# Fitting a helical minibinder to GroES

A surface that mixes charged side chains, hydrophobic patches and exposed backbone poses a chemical problem: a binder must cover the oily groups while replacing the hydrogen bonds that polar groups make with water. Here that surface belongs to the bacterial co-chaperonin GroES.

Target sequence: MAVKIRPLHDRILVKRISEEEKTKGGIIIPDTAKEKPQEGKVVAVGPGRTEDGKTIPVSVKPGDRILFGKYAGTEIKLDGEEHLILREDDVLGVIEG

Starting minibinder: SEETARQFAPIMADDMMTDIEEGLRNGESRPEIMRRIARDMRELSRQFRAVMAAEAAKEAAQQ

All structures and binding effects here are computed, not measured, and may be mistaken. Each design modifies the best so far, called the parent. Residues belong to the binder unless marked as the target's.

## Aspartate in place of Gln47

Problem: Does a shorter, acidic side chain suit this spot on helix 2?

Solution: The substitution is expected to hurt. The hydrogen bond to target Arg6's backbone survives, but packing shifts from that arginine to target Ile5. Glutamine's reach or neutrality may fit better.

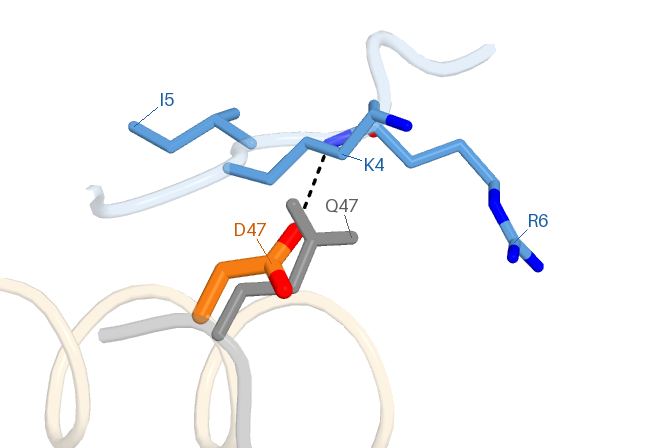
Aspartate in place of Gln47 near target Ile5 and Arg6, with old side chain gray, new orange and target blue. In every panel, a dashed line is a polar contact in that particular model; some don't hold up in repeat predictions, and the text doesn't count them.

## Asparagine in place of Asp15

Problem: What follows from removing this charge on helix 1?

Solution: The design ranks better and becomes the parent. Asn15 keeps contact with target His9 but leaves target Leu8 and Arg11, giving up a salt bridge. Thr18 switches its hydrogen bond from target Arg87 to target Arg11, which may compensate.

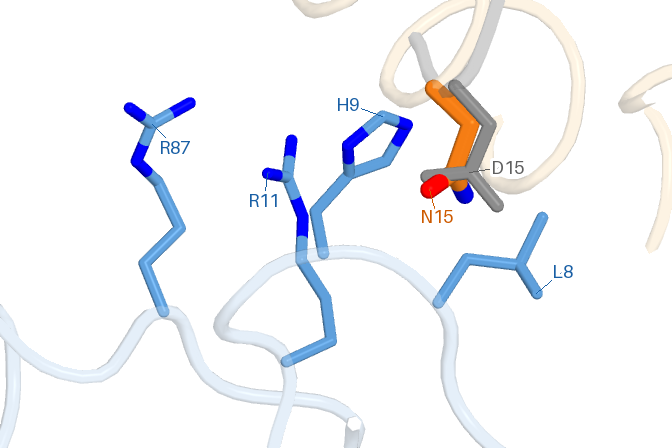
Asparagine in place of Asp15, near target His9 and Arg11.

## Tryptophan in place of Phe8, glycine in place of Ala9, glutamate in place of Lys58

Problem: How do a larger ring, added flexibility and a charge reversal combine?

Solution: They are predicted to be neutral, so the parent stays. The ring moves from target Ile76 to target Ile5, Gly9 makes no lasting contact, and position 58 loses its salt bridge with target Asp79.

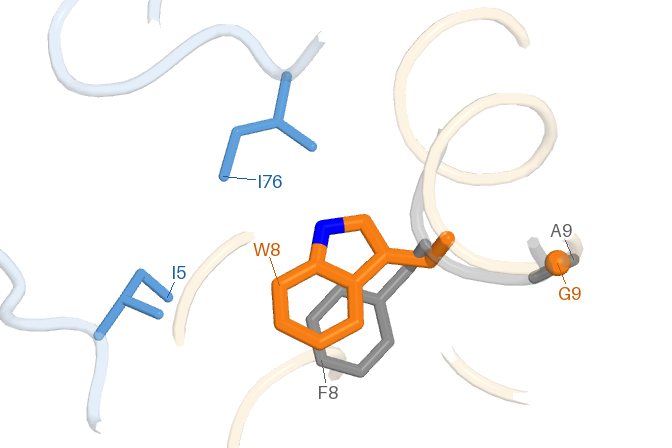
Tryptophan and glycine in place of Phe8 and Ala9, with target Ile5 and Ile76.

## Isoleucine in place of Gln7, asparagine in place of Pro10, phenylalanine in place of Asp40

Problem: What does redistributing polar and hydrophobic groups do?

Solution: The predicted effect is strongly negative, with no reliable bound structure. Pro10 rests on target Thr74 in the parent. Hydrophobic side chains cannot reproduce the hydrogen bonds from Gln7 to target Lys77's backbone and from Asp40 to target His9, a possible cause.

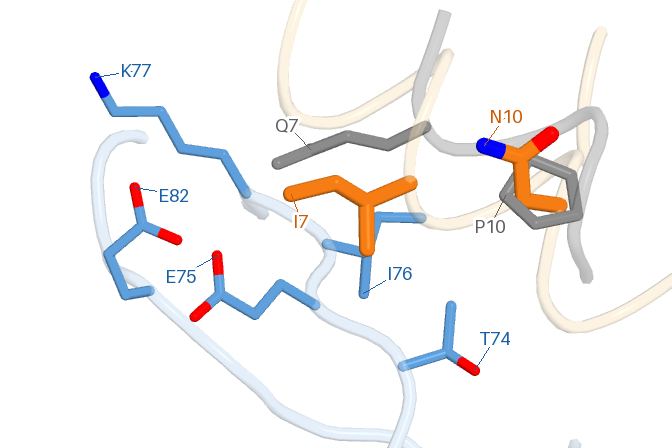
Isoleucine and asparagine in place of Gln7 and Pro10, overlaid on the parent's pose near target Thr74 and Lys77.

## Tryptophan in place of Phe8, glycine in place of Ala9, alanine in place of Pro10

Problem: How does this remodelled turn of helix 1 fare?

Solution: It is predicted to be beneficial and is carried forward. The ring again trades target Ile76 for target Ile5, Ala10 only grazes target Thr74, and Gln7 hydrogen-bonds to target Glu75's backbone. Removing proline may relax the helix, though that substitution is not tested alone.

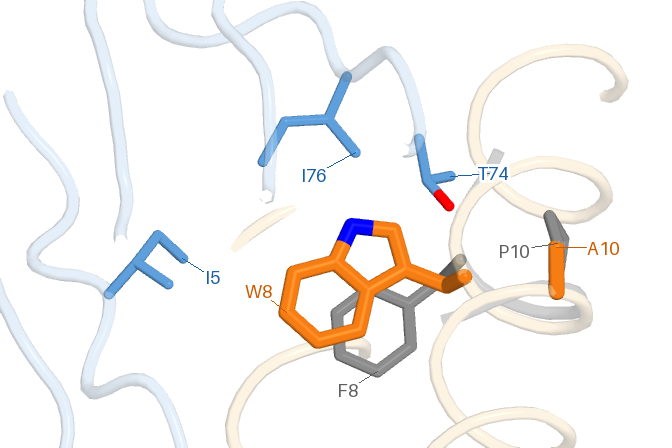
Tryptophan and alanine in place of Phe8 and Pro10, near target Ile5, Thr74 and Ile76.

## Leucine in place of Ala10, glutamate in place of Asp14, isoleucine in place of Gln47

Problem: Do a longer acid and more hydrocarbon suit the site?

Solution: The design ranks far worse and cannot be placed confidently. Lengthening Asp14 may disturb its salt bridges with target Arg11 and Arg87, while isoleucine lacks Gln47's amide for bonding to the target backbone.

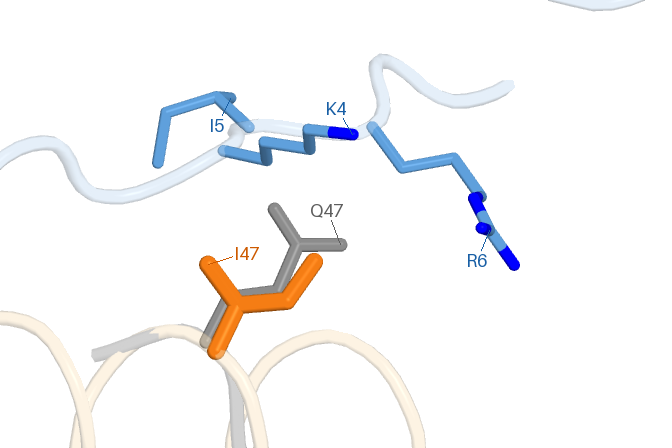
Isoleucine in place of Gln47, overlaid on the parent's pose near target Arg6.

## Glutamate in place of Lys58

Problem: What does this charge reversal do alone?

Solution: It is predicted to be tolerated, without gain, and is not kept. Either side chain merely brushes target Asp79 and Gly80, which probably explains the indifference.

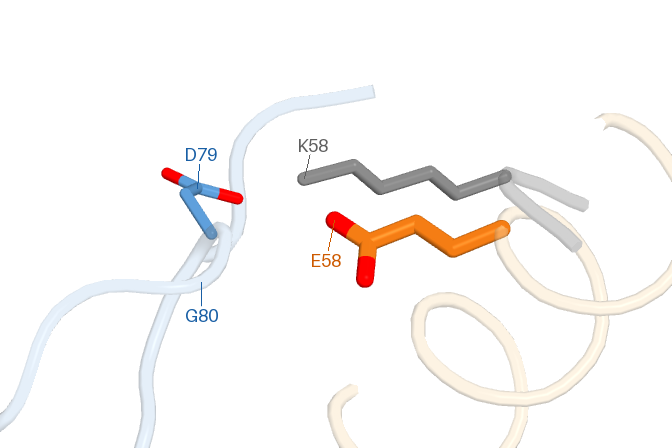
Glutamate in place of Lys58, near target Asp79 and Gly80.

## Asparagine in place of Gln7, arginine in place of Leu24, leucine in place of Glu28

Problem: What comes of a shorter amide plus changes outside the interface?

Solution: The combination is predicted to be advantageous and becomes the parent. Asn7 keeps the hydrogen bond to target Glu75's backbone but packs against target Thr74 instead of target Glu75 and Ile76. Glu22 gains a hydrogen bond to target Thr50's backbone. Arg24 and Leu28 make no steady contact but could contribute indirectly.

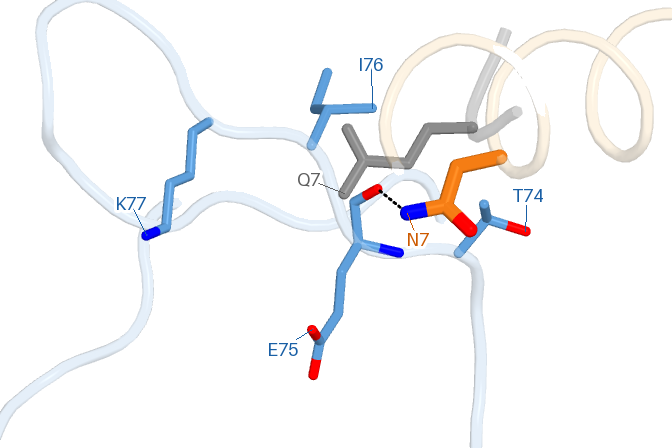
Asparagine in place of Gln7, near target Thr74 and Glu75.

## Glutamate in place of Asn15, alanine in place of Arg39, glutamate in place of Ala50

Problem: How does a more acidic binder fare?

Solution: It ranks far worse. Glu15 gains a salt bridge with target Arg11 and a hydrogen bond to target His9, while Asp40 loses its own bond to that histidine. Positions 39 and 50 remain peripheral, so a disturbed polar network is a plausible cause.

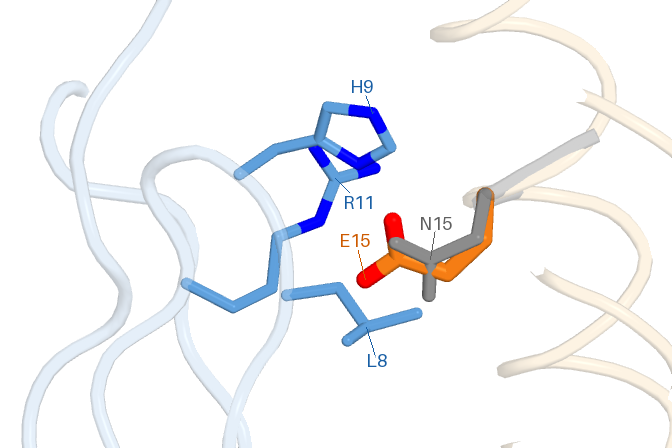
Glutamate in place of Asn15, near target His9 and Arg11.

## Glutamine in place of Asn7, phenylalanine in place of Trp8, glutamate in place of Ala50

Problem: What if two starting residues return alongside a new acid?

Solution: The predicted effect is negative. Gln7 bonds to target Lys77's backbone again and Glu50 makes no steady contact. Phe8 lacks the hold that Trp8 has on target Ile5 and Ile76 in this parent, perhaps the costly loss.

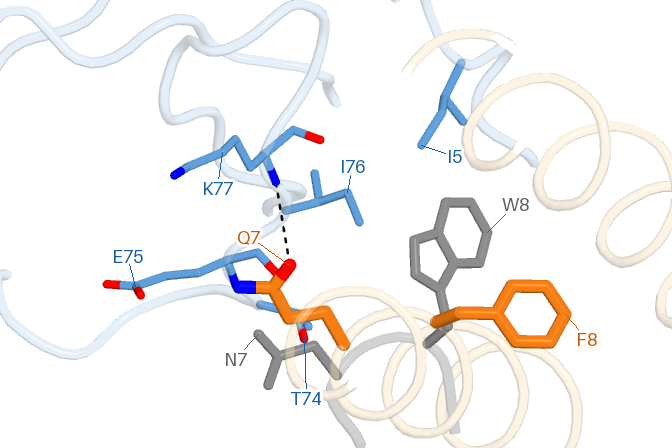
Glutamine and phenylalanine in place of Asn7 and Trp8, near target Ile5, Ile76 and Lys77.

## Glutamine in place of Asn15

Problem: Does one extra methylene matter?

Solution: It is predicted to be severely damaging. Packing against target His9 fades, and hydrogen bonds disappear between Asp19 and that histidine and between Asp14's backbone and target Arg11. Since charge is unchanged, length seems responsible, consistent with the glutamate design.

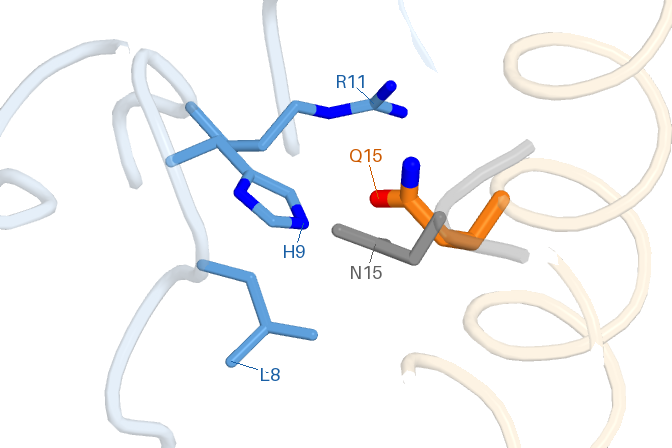
Glutamine in place of Asn15, near target His9 and Arg11.

## Methionine in place of Ser45

Problem: What does a larger, oilier residue do here on helix 2?

Solution: The substitution is predicted to be neutral and is not kept. Neither residue steadily touches the target.

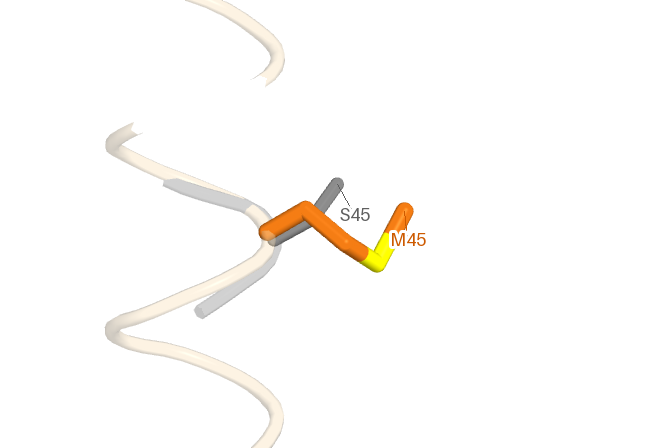
Methionine in place of Ser45, with no target residue near enough to draw.

## Arginine in place of Glu22, valine in place of Asp40, methionine in place of Leu44

Problem: What happens when two acids and a leucine change together?

Solution: This is expected to hurt greatly, and no dependable pose emerges. In the parent, Glu22 engages target Thr50, Asp40 bonds to target His9, and both Asp40 and Leu44 cover target Leu8. Disrupting any of these could be responsible.

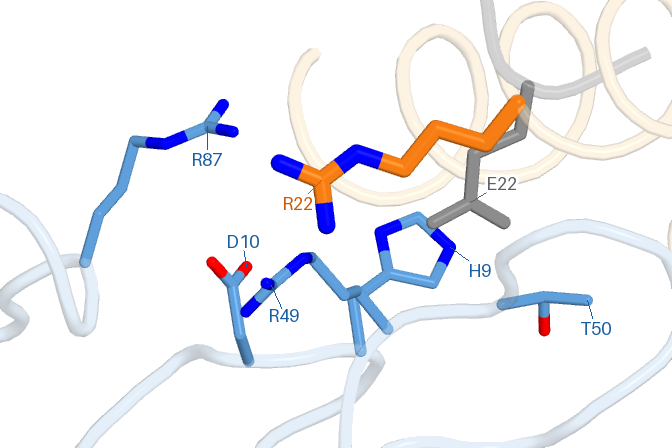
Arginine in place of Glu22, with target Arg49 and Thr50.

## Asparagine in place of Asp14, leucine in place of Asp19, aspartate in place of Glu43

Problem: What results from removing two acids and shortening another?

Solution: The design ranks far worse, its placement uncertain. Likely casualties are Asp14's salt bridges, Asp19's hydrogen bond to target His9, and Glu43's reach to target Arg6.

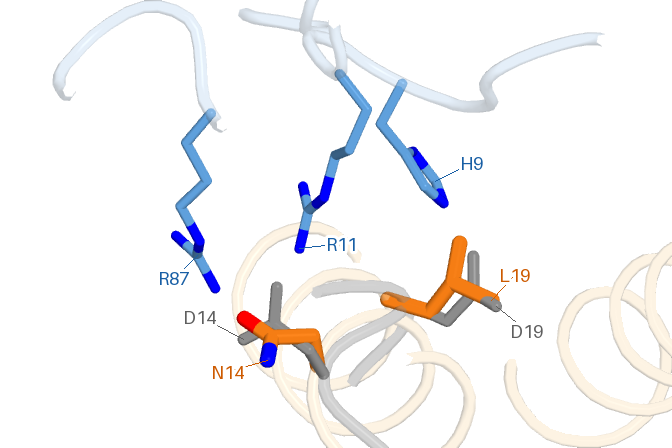
Asparagine and leucine in place of Asp14 and Asp19, overlaid on the parent's pose near target His9, Arg11 and Arg87.

## Glutamate in place of Asp14, threonine in place of Asp19, leucine in place of Asp40

Problem: Can other side chains do these aspartates' work?

Solution: The set is predicted to be highly deleterious and yields no trustworthy complex. It alters both acids that bond to target His9 and the one bridging target Arg11 and Arg87, so blame cannot be apportioned.

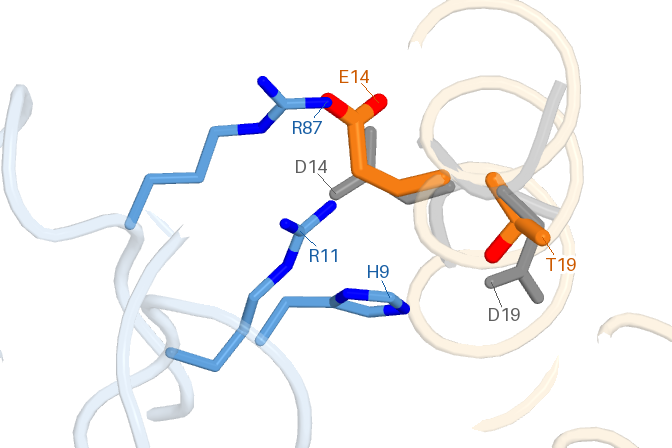
Glutamate and threonine in place of Asp14 and Asp19, overlaid on the parent's pose near target His9, Arg11 and Arg87.

## Lysine in place of Asp14, alanine in place of Val51, valine in place of Ala54

Problem: How does a charge reversal fare with two small hydrophobic swaps?

Solution: The predicted effect is strongly negative, leaving the pose unresolved. Val51 and Ala54 only skim the target, so repulsion between Lys14 and target Arg11 and Arg87 is the likelier cause.

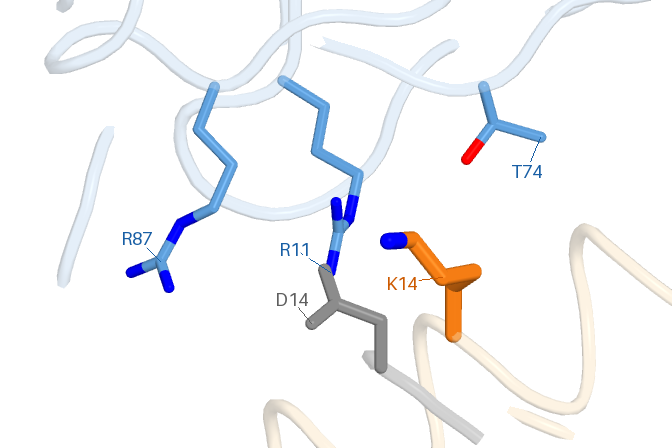
Lysine in place of Asp14, with target Arg11 and Arg87.

## Tyrosine in place of Glu43

Problem: How does an aromatic ring compare with this acid?

Solution: It ranks worse. Tyrosine meets target Leu8 and bonds to target Arg6's backbone, but the salt bridge with that arginine goes. Gln47 also lets go of it, and Asp40 loses its bond to target His9. These losses apparently outweigh the gains.

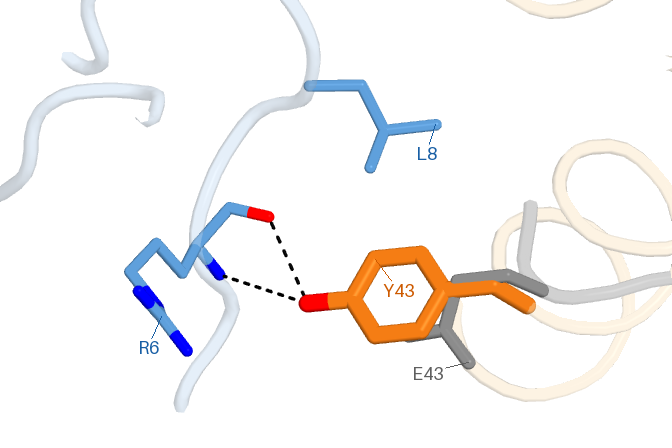
Tyrosine in place of Glu43, near target Arg6 and Leu8.

## Lysine in place of Glu22, glutamate in place of Arg25, arginine in place of Glu43

Problem: What do three charge reversals do?

Solution: They are expected to hurt badly, and the binder has no convincing placement. Arg43 would face target Arg6, plausibly turning attraction into repulsion. The substitutions beside target Thr50 may also contribute.

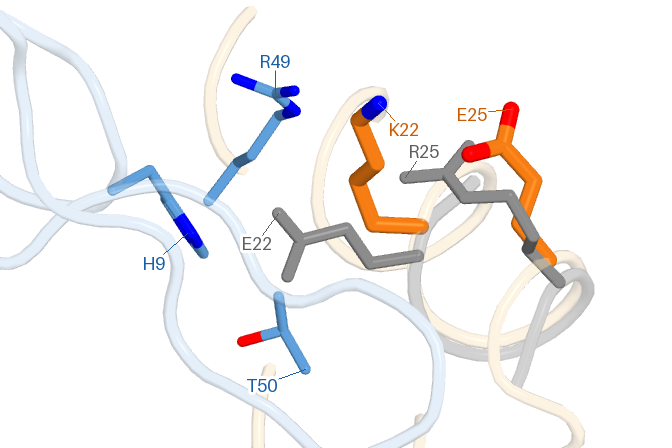
Lysine and glutamate in place of Glu22 and Arg25, overlaid on the parent's pose near target Arg49 and Thr50.

## Glutamine in place of Asn7, isoleucine in place of Trp8, phenylalanine in place of Met12

Problem: What if the amide lengthens and the aromatic bulk moves one turn?

Solution: The design ranks far worse. Gln7 returns to target Lys77's backbone, Ile8 hardly reaches target Ile76, and Phe12 makes no lasting contact. New packing by Ile11 and Phe48 seemingly cannot offset losing tryptophan's coverage and Asp14's backbone bond to target Arg11.

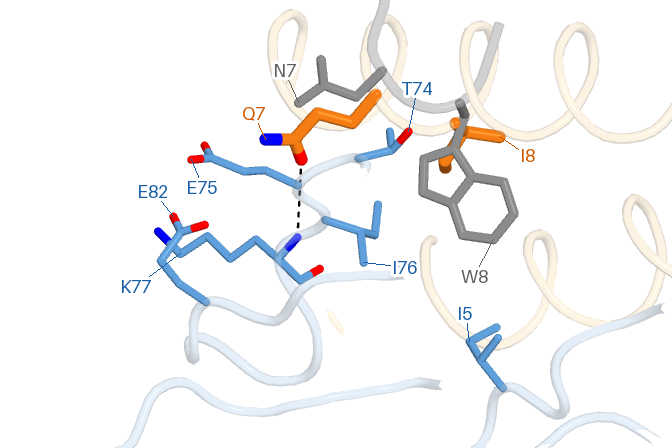
Glutamine and isoleucine in place of Asn7 and Trp8, near target Ile5, Ile76 and Lys77.

## What GroES wants from a binder

The best design carries Asn7, Trp8, Gly9, Ala10, Asn15, Arg24 and Leu28. It ranks far better than the start, with a confidently predicted interface.

Final sequence: SEETARNWGAIMADNMMTDIEEGRRNGLSRPEIMRRIARDMRELSRQFRAVMAAEAAKEAAQQ

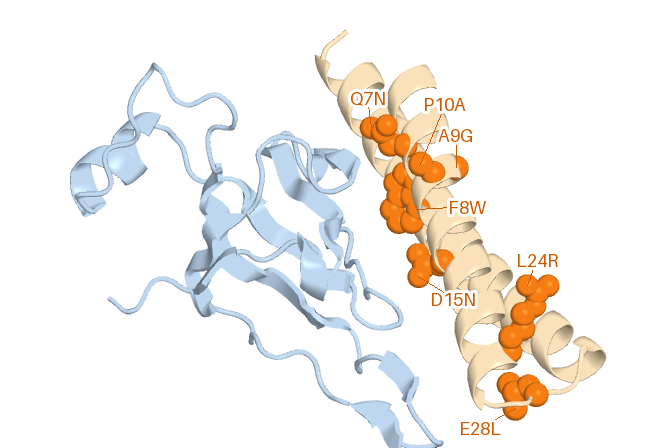
The final complex, with target pale blue, binder pale orange and substituted side chains as orange spheres.

The predictions favor a polar network around target His9, Arg11 and Arg87, built from Asp14, Asn15, Thr18, Asp19 and Asp40. Single substitutions support a short, neutral amide at 15, plus glutamate at 43 and glutamine at 47 facing target Arg6. Combined substitutions suggest, less firmly, a large aromatic at 8 over target Ile5 and Ile76, and side chains at 7 and 22 that hydrogen-bond to the target backbone. Ile11 and Leu44 add hydrophobic packing.

The predictions disfavor longer side chains at 15, positive charges facing the target's arginines, and hydrophobic replacements for the network's acids. A new contact seems a poor bargain when it costs neighbouring residues their hydrogen bonds.